Editing a minibinder against the POU-specific domain of Xenopus POU class 5 factor 1.3

The target is the POU-specific domain of POU domain, class 5, transcription factor 1.3 from Xenopus tropicalis.

Target sequence: EDGTTLEEMEEFAKELKQKRVALGYTQGDIGHALGILYGKMFSQTTICRFESLQLTFKNMCKLKPLLEQWLGEAE

Starting binder: MKKLSRSEILKILIRKQIAIFRANGITEELLEIYGDGNEDGNFDLFPKKTQRIIRRVRRELAREYRRALQ

In silico complex, binder last:
Amino acid sequence: EDGTTLEEMEEFAKELKQKRVALGYTQGDIGHALGILYGKMFSQTTICRFESLQLTFKNMCKLKPLLEQWLGEAE
Amino acid sequence: MKKLSRSEILKILIRKQIAIFRANGITEELLEIYGDGNEDGNFDLFPKKTQRIIRRVRRELAREYRRALQ
Repeated sequence: EDGTTLEEMEEFAKELKQKRVALGYTQGDIGHALGILYGKMFSQTTICRFESLQLTFKNMCKLKPLLEQWLGEAE
Repeated sequence: MKKLSRSEILKILIRKQIAIFRANGITEELLEIYGDGNEDGNFDLFPKKTQRIIRRVRRELAREYRRALQ
């Protein structure tokens, strides 16, 4: 909504999953990682729902910046 | 000298965080229910002592992460 289209969010979710799997992270590991990096820990279920587009678009927009930071940190 | 990637360092700290939480009775099931970043989470329902442990552990591990990158 704030500049991210649904199509862009779908592409980001695919990229997130691909990078996560390639780096050997579980969905729960991502949730813990956000706790360490940004003080906001998320459940495995929330990460799972993000990757499968089962969160509201509004909530995906809130999570996307945090997950982008993890992607940049995990390289 | 072997240099760990950011990802390798972070994975080590994630495992440490999980182990510390488990030792304090903070299981993954409780984190699914009460996680402070979840929309459905209800972190405030944890006892205050537990809340302080979680916040302290996250702060300490964040500090370890930053130091390991130096």

All structures here are computed, so every effect on binding is a prediction rather than a measurement.

1. The variant with histidine in place of Arg6, arginine in place of Gln17 and valine in place of Leu61 is predicted to bind worse than the starting design, our first reference. On binder helix 1, His6 trades a salt bridge and packing with target Glu73 for a hydrogen bond, while Arg17 keeps a hydrogen bond to target His32 and adds packing. Val61, on helix 3, still meets target Ile36. Losing the salt bridge may matter, but binder Ser7 also loses its hydrogen bonds to target Tyr25.

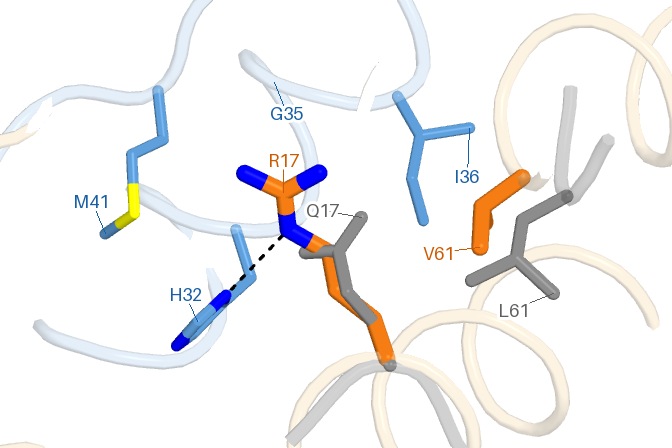
Arginine in place of Gln17 and valine in place of Leu61 near target His32 and Ile36, with old side chains gray, new ones orange and target residues blue. Only one of the repeated predictions is pictured each time, with dashes for its possible hydrogen bonds; the discussion ignores those that don't recur across predictions.

2. Arginine in place of Ile18 and glutamine in place of Asn38 yield a binder modelled as equivalent to the reference. Arg18 adds a salt bridge to target Asp29. On helix 2, the longer Gln38 gives up hydrogen bonds to target Ser43 and Thr46 and reaches target Asn59 and Leu63. Gains and losses may cancel, and neither edit is kept.

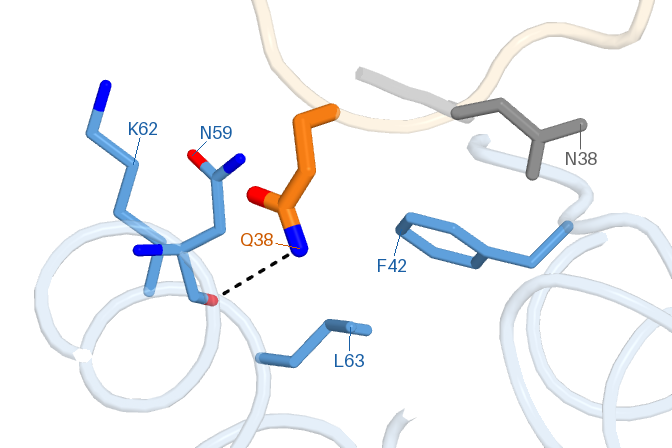
Glutamine in place of Asn38 near target Phe42, Asn59 and Leu63, with the old binder laid onto the new pose.

3. With glutamine in place of Asn38 and asparagine in place of Arg58, affinity is expected to increase. Here Gln38 only grazes target Phe42. On helix 3, Asn58 lies against target Gly35 and Ile36, whereas arginine reached Gly35 and Gly39. A shorter side chain may suit the end of this target helix, but neither edit is tested alone. Both enter the new reference.

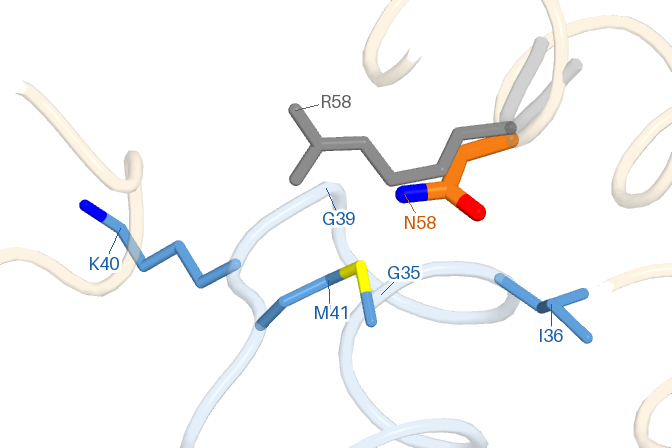
Asparagine in place of Arg58 beside target Gly35, Ile36 and Gly39.

4. With arginine in place of Ile18 as its only edit, the binder is predicted to track the reference closely. Arginine preserves the packing on target His32 and pairs with target Asp29. The cost of drawing both charges out of water may offset their attraction. The reference keeps Ile18.

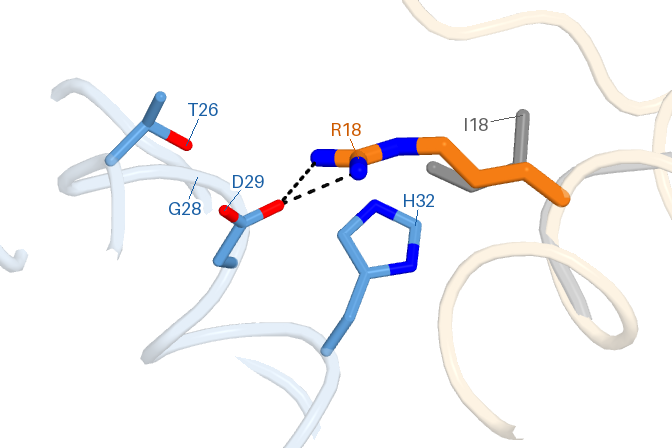
Arginine in place of Ile18 beside target Asp29 and His32.

5. Methionine in place of Gln17, serine in place of Asn42 and leucine in place of Asn58 make little difference to computed binding. Met17 loses the hydrogen bonds to target His32, but both it and Leu58 reach target Met41, so nonpolar packing may compensate. Binder loop position 42 stays at the fringe of the interface. The reference stands.

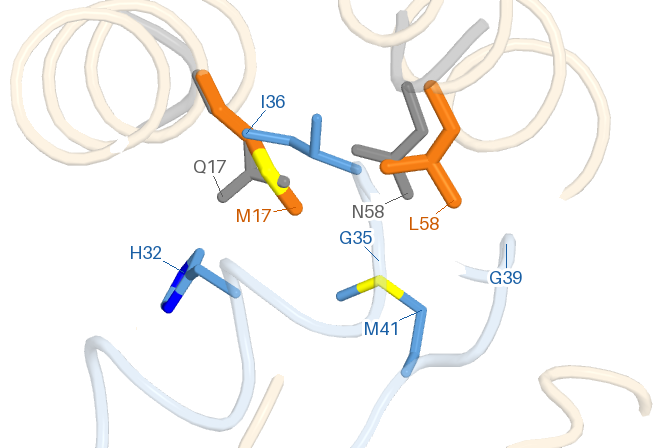
Methionine in place of Gln17 and leucine in place of Asn58 around target His32, Gly35 and Met41.

6. Tyrosine in place of Gly37 with glutamine in place of Glu39 is predicted to preserve affinity. Glycine has no steady contact, whereas Tyr37 spreads over target Phe42, Thr46, Asn59, Lys62 and Leu63. Gln39 largely withdraws from target Asn59. The broader contact brings no net benefit, and neither edit is retained.

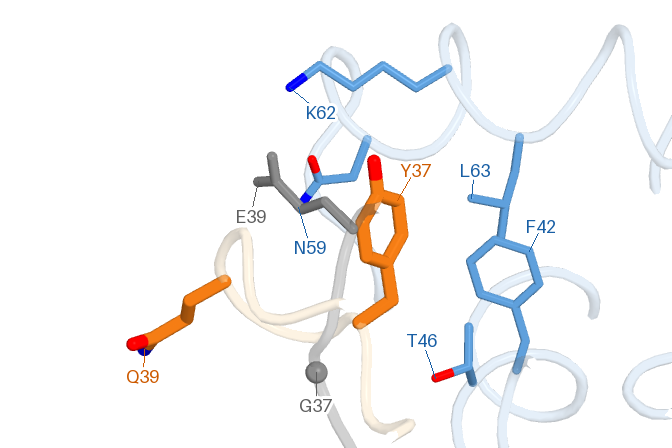
Tyrosine in place of Gly37 and glutamine in place of Glu39 near target Phe42, Thr46 and Asn59.

7. The variant with methionine in place of Leu30, asparagine in place of Gln38 and glutamine in place of Asn58 binds worse in the prediction. Binder position 30 has no lasting contact either way, and position 38 remains marginal. Gln58 keeps target Gly35 but loses Ile36. Altering both residues adopted in trial 3 may undo their benefit, and the variant is dropped.

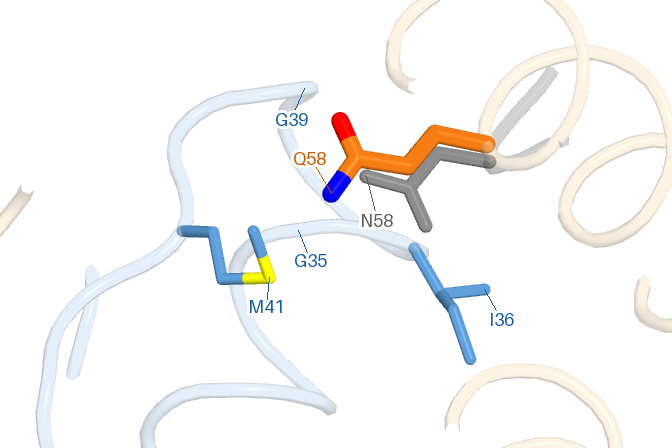
Glutamine in place of Asn58 near target Gly35 and Ile36.

8. Lysine in place of Glu29, lysine in place of Glu32 and histidine in place of Asn58 yield predicted binding on a par with the reference. Binder position 29 stays clear of the target. Lys32 retains a hydrogen bond to target Thr45 but lets go of Ser43 and Gln44. His58 may make up for that by bonding to the backbone of target Gly35 and packing against Gly39 and Met41. None of these edits is kept.

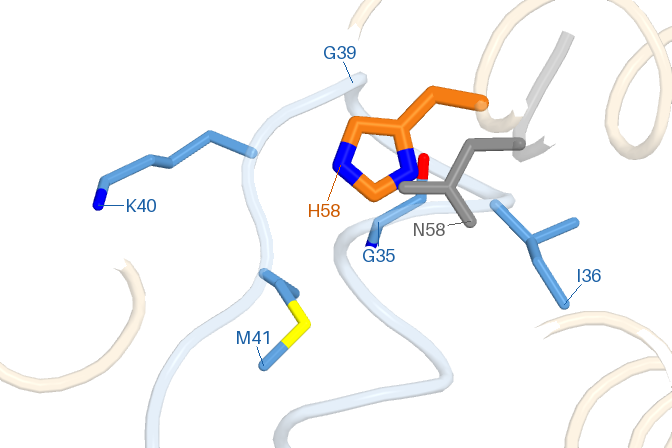
Histidine in place of Asn58 beside target Gly35, Gly39 and Met41.

9. With asparagine in place of Ser7, predicted affinity increases slightly. This helix 1 position still hydrogen-bonds to target Tyr25, and now also rests against that residue and target Leu23. The larger amide plausibly fills the site better while remaining polar. Asn7 joins the reference.

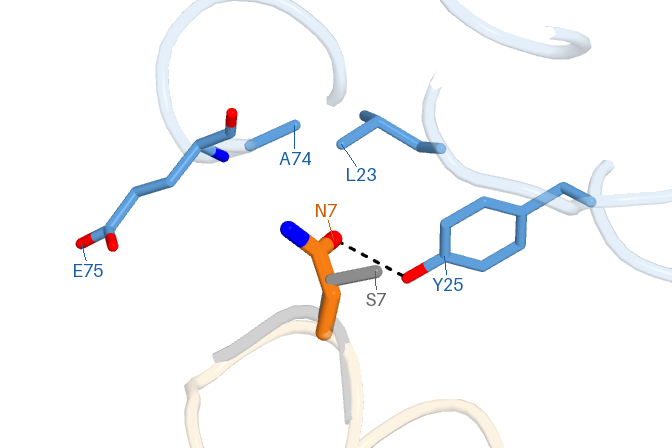
Asparagine in place of Ser7 beside target Leu23 and Tyr25.

10. With arginine in place of Ile18, the binder is expected to stay level with the updated reference. The salt bridge to target Asp29 forms again and the packing against target His32 persists, although binder Ile14 loses touch with that histidine. The charge pair again seems to add little, and the edit is left out.

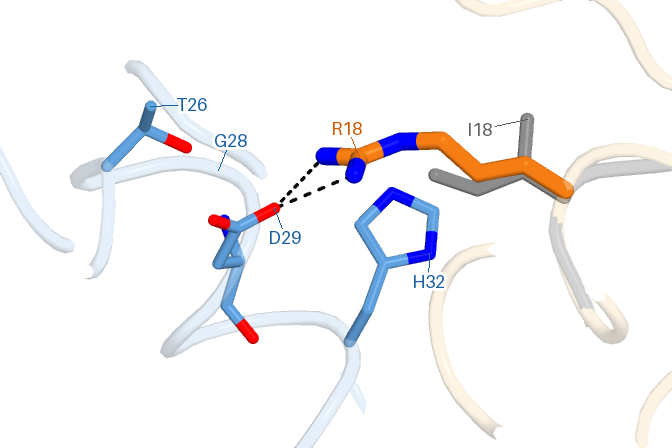
Arginine in place of Ile18 near target Thr26, Asp29 and His32.

11. Arginine in place of Ile18, alanine in place of Leu31 and glycine in place of Ala62 bring a slight gain in computed binding. Arg18 pairs with target Asp29 as before. Ala31 mostly releases target Met41, which binder Tyr34 now contacts, and position 62 still only brushes target Ile36. Since Arg18 alone is neutral, the smaller residues may help the interface settle, but their shares are unknown. All three edits pass into the reference.

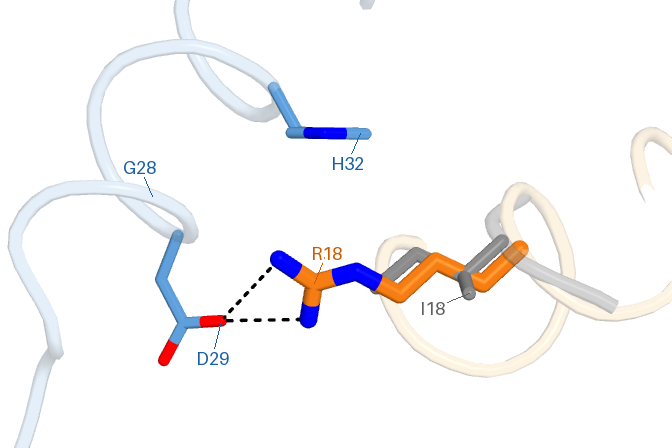
Arginine in place of Ile18 near target Gly28, Asp29 and His32.

12. Isoleucine in place of Tyr34 is predicted to lower affinity. Tyrosine on helix 2 lies against target Met41, which the shorter, branched isoleucine scarcely reaches. Aromatic rings pair well with methionine, so that lost contact is a likely cause. Tyr34 stays.

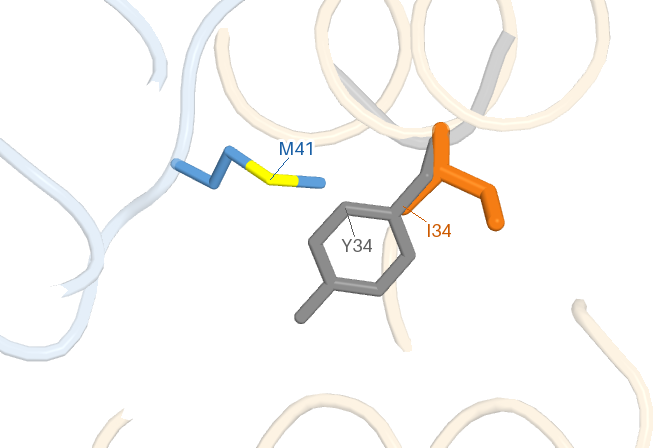
Isoleucine in place of Tyr34 near target Met41.

13. The variant with tyrosine in place of Arg18, isoleucine in place of Glu32 and aspartate in place of Glu39 is modelled as binding worse. Tyr18 replaces the salt bridge to target Asp29 with hydrogen bonds, Ile32 loses target Ser43 and Gln44, and Asp39 leaves target Thr46. The whole binder also shifts and its Tyr34 comes off target Met41, so no single edit can be blamed. The reference is unchanged.

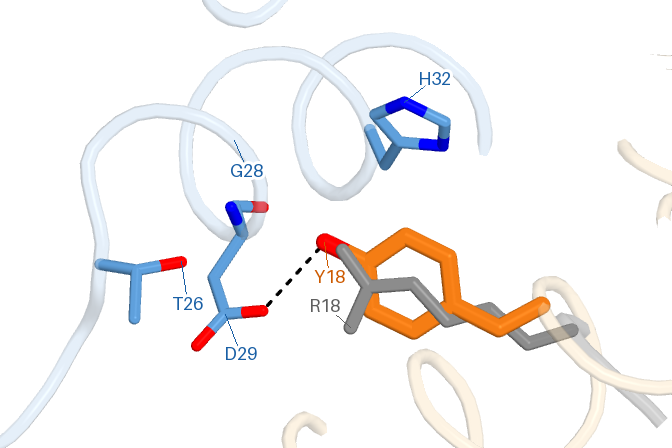
Tyrosine in place of Arg18 beside target Asp29 and His32.

14. Isoleucine in place of Asn7, serine in place of Asp36 and asparagine in place of Glu39 yield a binder predicted to be looser. Ile7 packs more widely, reaching target Trp70, but its side chain cannot hydrogen-bond to target Tyr25. Ser36 bonds to target Thr46 instead of Ser43, and Asn39 loses the bond to Thr46. Binder Leu10 and Ile14 also leave target Tyr25, which may outweigh the added packing. The edits are discarded.

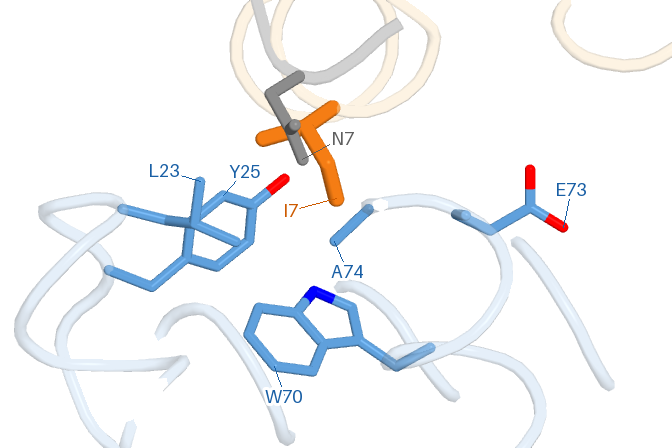
Isoleucine in place of Asn7 among target Leu23, Tyr25 and Trp70.

15. With alanine in place of Gly37 and lysine in place of Asn42, the binder is expected to underperform the reference. Neither position steadily touches the target before or after, so direct contacts do not explain this. An indirect effect is possible, as binder Asn7 loses target Leu23 and binder Gln38 loses target Met41. The reference stands.

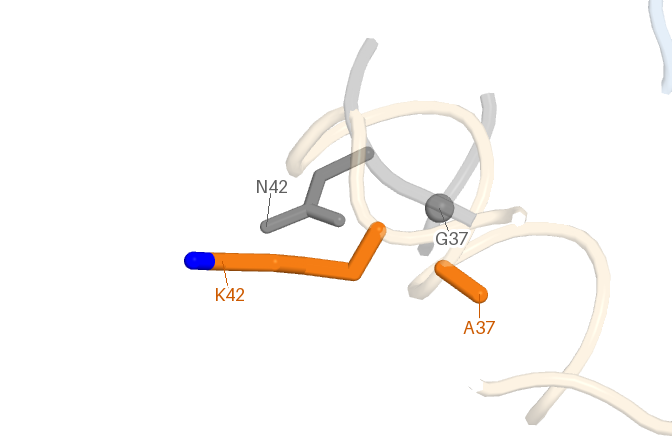
Alanine in place of Gly37 and lysine in place of Asn42, with no target residue close enough to draw.

The best design comes from trial 11, and its predicted binding is far better than that of the start, with a confidently modelled interface. It carries Asn7, Arg18, Ala31, Gln38, Asn58 and Gly62.

Final binder: MKKLSRNEILKILIRKQRAIFRANGITEELAEIYGDGQEDGNFDLFPKKTQRIIRRVNRELGREYRRALQ

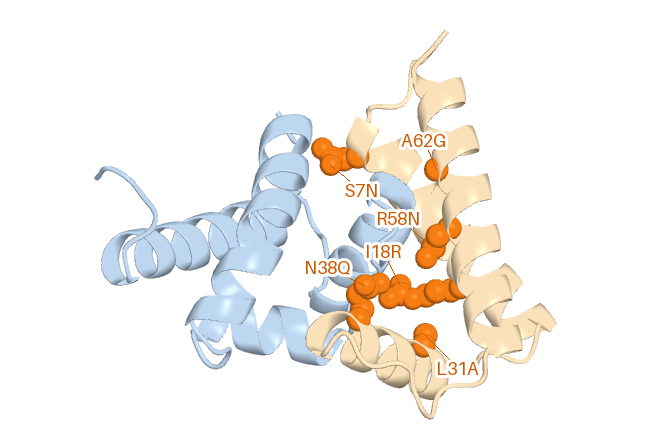
The final complex, with the target pale blue, the binder pale orange and side chains that differ from the start as orange spheres.

The predictions favor a binder whose helix 1 lays nonpolar Leu10 and Ile14 against target Tyr25 and Ala33, with polar residues around them. Asn7 both packs and hydrogen-bonds at target Tyr25, and Gln17 does the same at target His32. At binder position 18, isoleucine and arginine serve about equally.

Target Met41 appears to want nonpolar cover, supplied by binder Phe21, Tyr34 and Ile54, with the clearest evidence for the aromatic ring at 34. Binder Glu32, Asp36 and Glu39 offer hydrogen bonds to the target stretch from Ser43 to Thr46. On helix 3, Leu61 and Tyr65 cover target Ile36 and Leu37. The favored pairing of Asn58 with Gln38 puts a short amide beside target Gly35, although leucine and histidine at 58 are tolerated alongside other edits.

The predictions disfavor isoleucine at binder position 34 and the combination of Ala37 with Lys42. Both variants that replace two of the acidic residues at 32, 36 and 39 also fare worse, though each carries another edit. Avoid counting on an extra salt bridge or a wider contact patch, since neither reliably improves predicted binding to this target.